Nanobody variants against a thioredoxin-like protein from Leptospirillum

The target is a thioredoxin-like fold domain-containing protein from Leptospirillum, or possibly one domain of it.

Target sequence: MAKVSVIYADWCSSCPATKSFWKSLRNDIPFQYEEINIDSERGKELAQRHSIQSVPTTLVNGRVYFVGKPEKSRAIHLLKTLK

Starting nanobody sequence: EVQLVESGGGLVQPGGSLRLSCAASGRTSSIDFMAWYRQAPGKGRELVAGIYSDGGTKYADSVKGRFTISRDNAKNTLYLQMNSLRPEDTAVYYCVAVEIRIDPDDGYVQWYRAYWGQGTLVTVSS

This is the structural model for those sequences.
């Protein structure tokens, strides 16, 4: 089961839309979902590890796949091709 | 470079009030968002209140109605008026200033830089 992690910031006014997108998609496709504040200890570590300077950024199974709000068809395709 | 100097922390009884100040200096014209964060012992940092350059504000649910953020643009100073203080408000309070670059098409944050103050301690105790 894929794990989707959305990196966001409190000051990111466009981040709620990406969170809503993934939450809504869970109604159709099962995956693990988490939201990680970029200013948290874990968020800072992930941002350093992946050189993340953009929010929202979406990791799937620990790899960066989307910056900004994902296109739905691309997100669905990715989830269906991952184990 | 942006430098932030916080002041106004201290010891106050429950139900009391404090006003925090954060003086910003340096290249402040590029700052899009200023905020107060706090960190209680053993916990992570959390947003308390923030204000955008256009005047829009946001507050944590736990402080709505008790805390007010404001900014004096002429003095480059951020304020936090804290009323009806509770023991759970005890924390180190940090001023933060954020420079933000937004994608013009879909509005995501392409790039940011954050500057943090060193913090001021607020203790709410009888």

The site consists mainly of target loops, including D10 to S13, I38 and D39, and I52 to P56. Numbering is sequential along each chain and follows no antibody scheme. All structures and binding outcomes described here are computed, not measured.

In the starting model, the target's W11 is surrounded by the binder's F33 in CDR1, Y52 in CDR2, and V98, I100, V109 and Y112 in CDR3. Every mutation is in the binder, and each candidate is built on and compared with the best design so far, initially the starting nanobody.

The first candidate, Y52H with V109I and Q110E, is expected to reduce affinity sharply. Originally, Y52 hydrogen-bonds to the target's W11 backbone, V109 lies against its W11, C12 and V55, and the Q110 backbone bonds to its S54. The candidate yields no reliable binding geometry, so its contacts are unknown and no single mutation can be blamed.

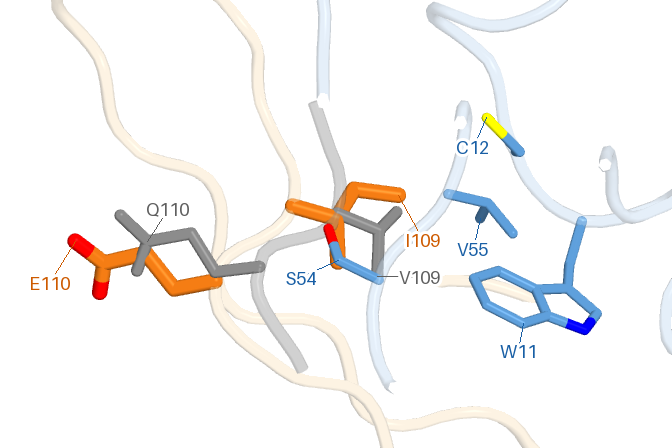
V109I and Q110E beside target W11, C12, S54 and V55, with old side chains gray, new ones orange and target residues blue. These views use one predicted model apiece and draw its polar contacts as dashes; the description keeps to bonds found in a majority of the models.

Combining F33T, I100V and W111Y underperforms badly in silico. F33 and I100 both rest on the target's W11, whereas W111 only grazes its Q53. The new arrangement is uncertain, but smaller residues at 33 and 100 may leave the target's indole ring less covered.

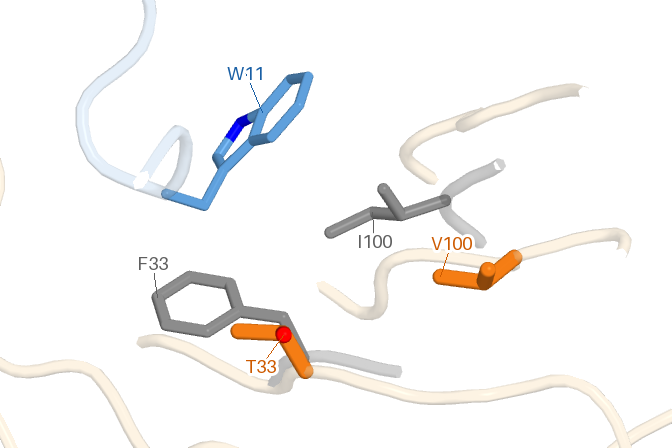
F33T and I100V near target W11, overlaid on the earlier pose.

The CDR2 pair Y52A and K58E is expected to hurt. Alanine lacks the ring and hydroxyl with which Y52 engages the target's W11. K58 donates a hydrogen bond to the target's D10 backbone, and glutamate could instead be repelled by that aspartate, though no dependable model shows this.

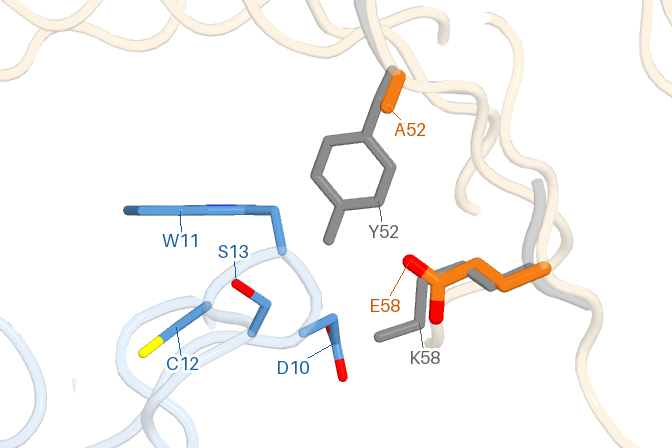
Y52A and K58E near target D10 to S13, overlaid on the earlier pose.

G107H with Y112M is expected to reduce affinity greatly. The G107 backbone bonds to the target's S14, while Y112 spans its W11, I38 and Q53. Losing glycine's flexibility or tyrosine's flat surface might explain why the candidate cannot be placed reliably.

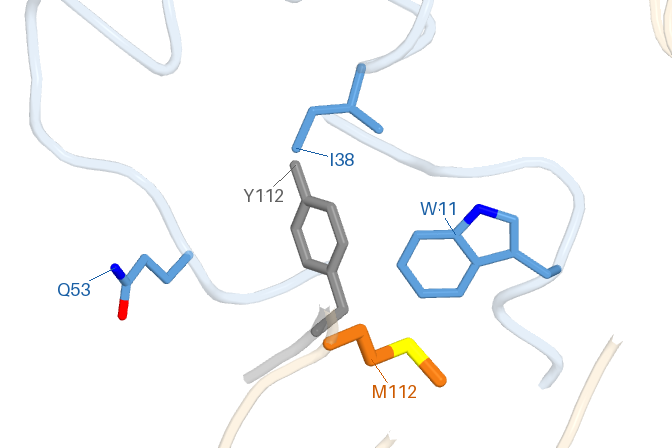
Y112M near target W11, I38 and Q53, overlaid on the earlier pose.

A candidate carrying Y52Q, I100M and V109K strongly underperforms in silico. All three original residues touch the target's W11. Their replacements' contacts are unresolved, but burying a charged lysine in valine's largely nonpolar surroundings would probably be costly.

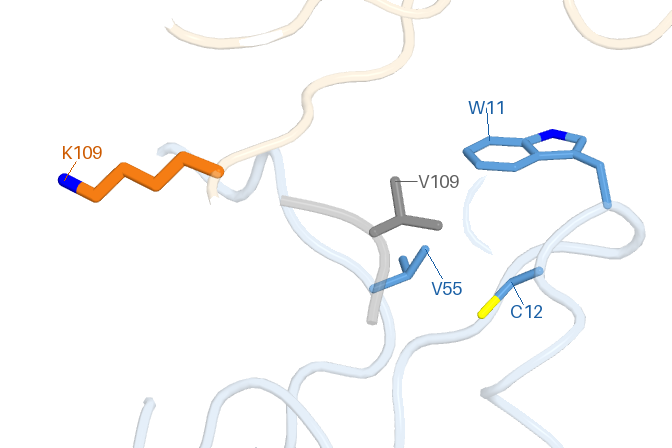
V109K near target W11, C12 and V55, overlaid on the earlier pose.

Introducing two histidines, I100H and Y112H, is expected to reduce affinity. Histidine is more polar than isoleucine and smaller than tyrosine, so the pair may enclose the target's W11 less well. The model is too uncertain to confirm this.

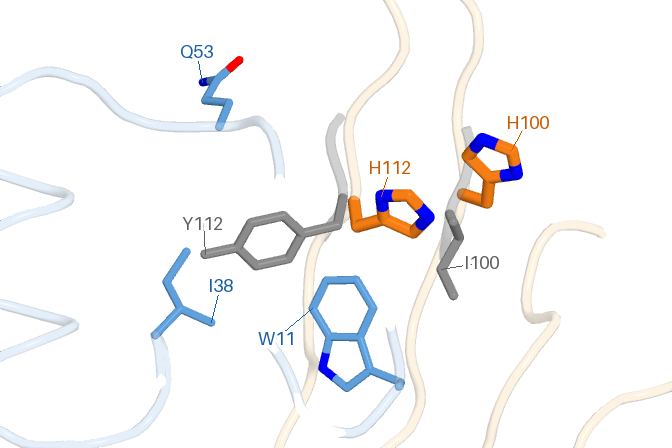
I100H and Y112H near target W11, I38 and Q53, overlaid on the earlier pose.

Together, F33Y, Y108L and Y112N are expected to hurt considerably. Two CDR3 rings disappear: Y108, which lies on the target's S54, V67 and G68, and Y112, beside its W11. Lost packing is a plausible cause, although the new contacts cannot be established.

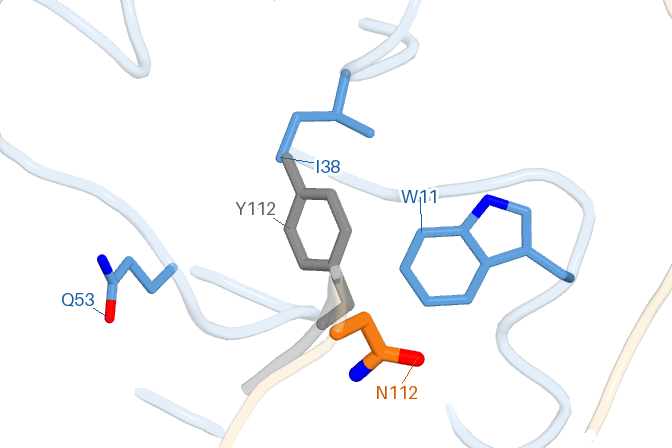
Y112N near target W11, I38 and Q53, overlaid on the earlier pose.

Pairing F33W with Y108L underperforms by a wide margin in silico. Y112 is intact this time, yet no convincing complex emerges. Tryptophan may crowd the target's W11, or leucine may substitute poorly for the ring at 108.

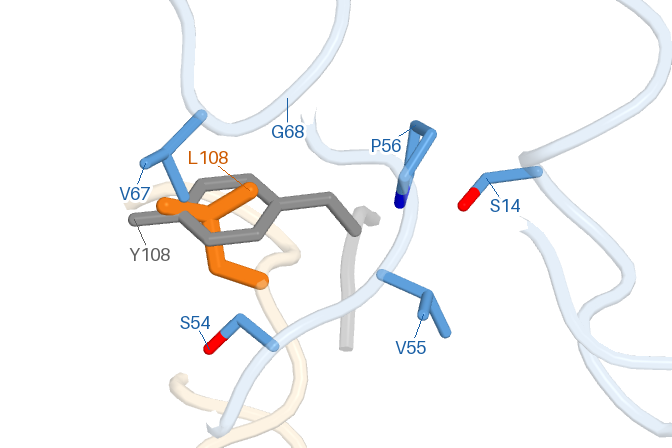
Y108L with target S14, S54 to P56, V67 and G68.

V98F with W111K is expected to reduce affinity substantially. The compact V98 directly adjoins the target's W11, where phenylalanine may not fit, and lysine would add charge near its Q53. Without a trustworthy pose, both explanations remain tentative.

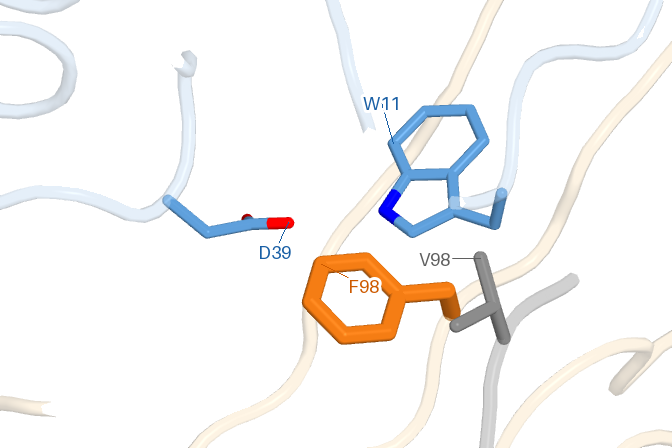
V98F with target W11 and D39.

The combination of V98A and I100Y is expected to hurt severely. One aliphatic neighbour of the target's W11 shrinks while the other grows. The resulting contacts are unclear, but redistributing bulk may spoil the fit around the indole.

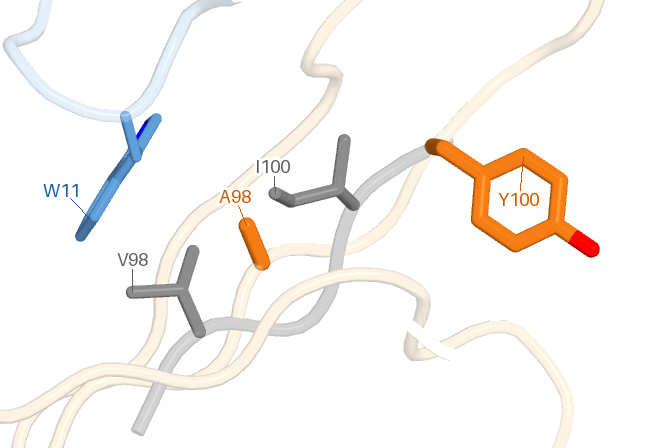
V98A and I100Y with target W11.

With V98M, Y108Q and Y112R, the nanobody underperforms heavily in silico. Flexible polar chains replace the rings that meet the target's V67 and W11, and a longer side chain replaces valine. This could loosen packing across CDR3, though the binder's placement is unresolved.

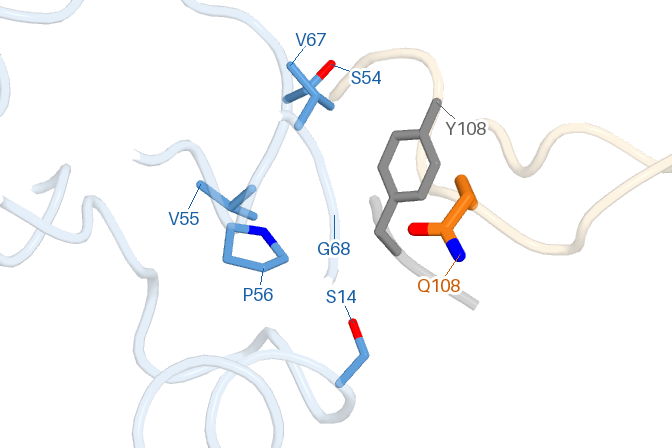
Y108Q near target S54, V67 and G68, overlaid on the earlier pose.

Combining F33Y, Q110E and W111H is expected to enhance affinity greatly. Where Q110 offered a backbone hydrogen bond to the target's S54, E110 bonds to both the side chains and backbones of its S13 and S14. It also contacts the target's W11 and C12 and pairs backbone to backbone with its V55. Hydroxyls and backbone amides at the start of a helix suit a carboxylate, which may explain the gain. H111 bonds to the target's S54, replacing tryptophan's marginal contact, while Y33 stays against its W11.

Elsewhere, binder Y37 gains a hydrogen bond to target D39. Binder Y108 takes over from G107 in bonding to target S14 and leaves the target's S54 and V67. No mutation is isolated, and the first candidate shows that Q110E does not guarantee a gain. All three are carried forward in the new best design so far.

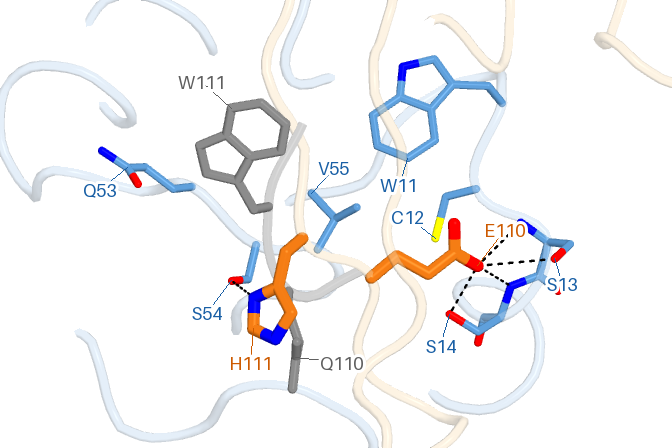
Q110E and W111H with target W11 to S14 and Q53 to V55.

On this background, V98L, E110Y and H111F are expected to reduce affinity sharply. Tyrosine is unlikely to reproduce the carboxylate's network with the target's S13 and S14, phenylalanine cannot supply histidine's bond to its S54, and leucine may crowd its W11. No reliable pose is available to test these inferences.

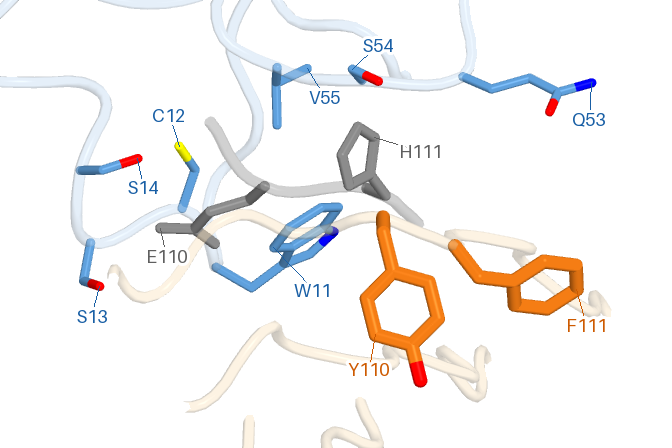
E110Y and H111F near target W11 to S14 and Q53 to V55, overlaid on the earlier pose.

Y108K with Y112Q underperforms badly in silico. In the best design so far, Y108 covers the target's A17, G68 and K69, while Y112 lies along its W11 and Q53 to V55 and bonds to its I52 backbone. The new contacts are undetermined, but both rings are lost, and lysine might repel the target's K69.

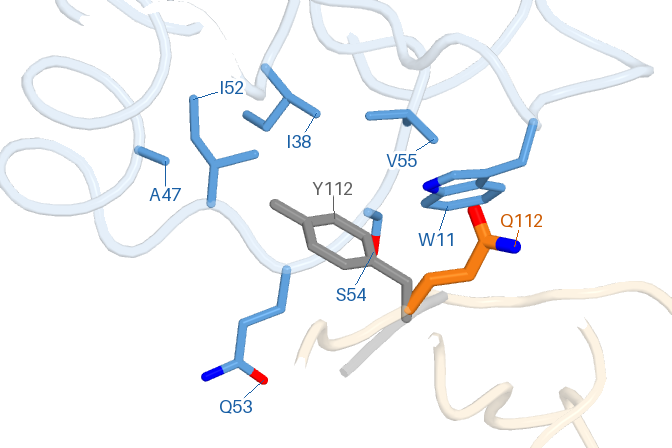
Y112Q near target W11, I38 and I52 to V55, overlaid on the earlier pose.

The reversion Y33F together with Y112F outperforms the best design so far in silico. Position 33 still contacts the target's W11. F112 gives up the hydrogen bond to the target's I52, keeps the other contacts and adds one with its I38, suggesting that the ring matters more than the hydroxyl. Both mutations are kept, although their effects cannot be separated.

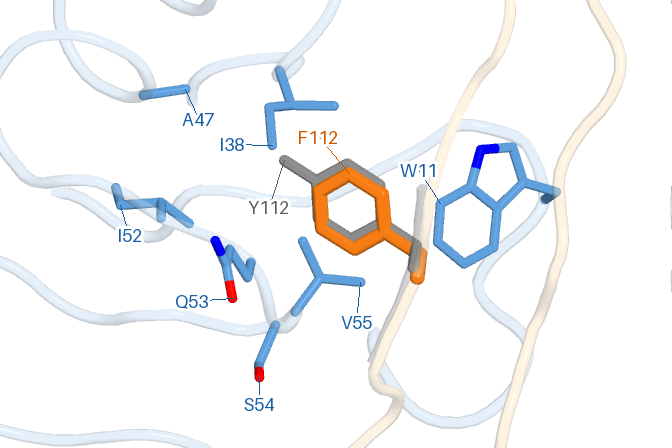
Y112F with target W11, I38, A47 and I52 to V55.

Applying F33Y, H111Y and F112L is expected to hurt greatly. Tyrosine may be too long to preserve histidine's bond to the target's S54, and leucine offers less surface than phenylalanine to its W11 and I38. The modelled complex is too doubtful to distinguish these causes.

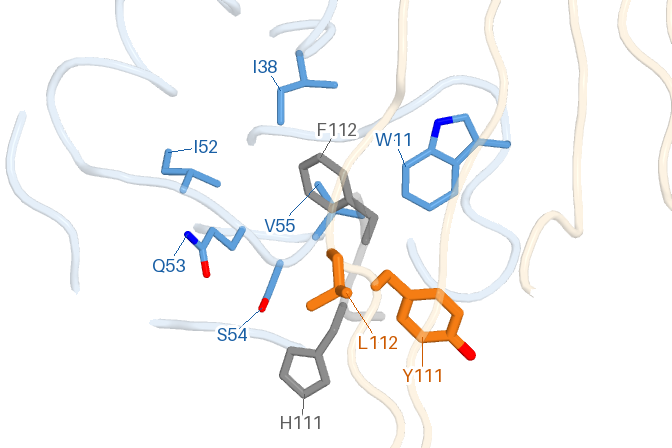
H111Y and F112L near target W11, I38 and I52 to V55, overlaid on the earlier pose.

The best design overall differs from the start by Q110E, W111H and Y112F. It far outperforms the start in silico, and its interface is predicted with confidence.

Final sequence: EVQLVESGGGLVQPGGSLRLSCAASGRTSSIDFMAWYRQAPGKGRELVAGIYSDGGTKYADSVKGRFTISRDNAKNTLYLQMNSLRPEDTAVYYCVAVEIRIDPDDGYVEHFRAYWGQGTLVTVSS

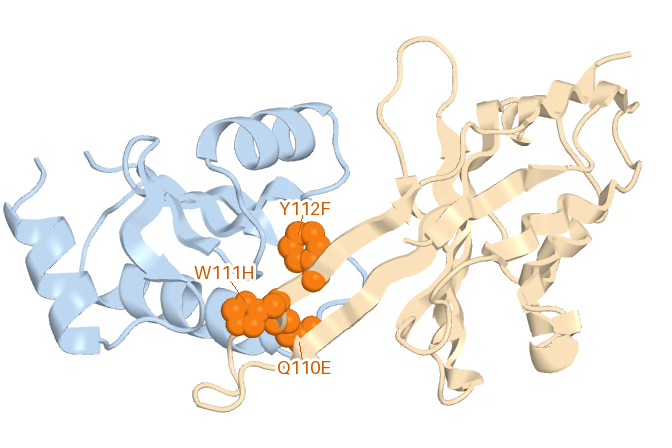
The final complex, with the target pale blue, the binder pale orange and side chains that differ from the start as orange spheres.

The predictions favor a binder that encloses the target's W11 with aromatic residues at 33, 52 and 112 and branched aliphatic ones at 98 and 100. Beside this cluster, they favor glutamate at 110 facing the target's S13 and S14, together with histidine at 111 facing its S54. Binder Y108 covers the target's A17, G68 and K69, V109 meets its V67, and Y37 and K58 hydrogen-bond to its D10.

Because mutations always come in groups, the cautions for individual positions are inferences. The predictions disfavor resizing 98 or 100, removing the rings at 52, 108 or 112, placing lysine at 109 or glutamate at 58, and exchanging the polar pair at 110 and 111 for bulky aromatic residues.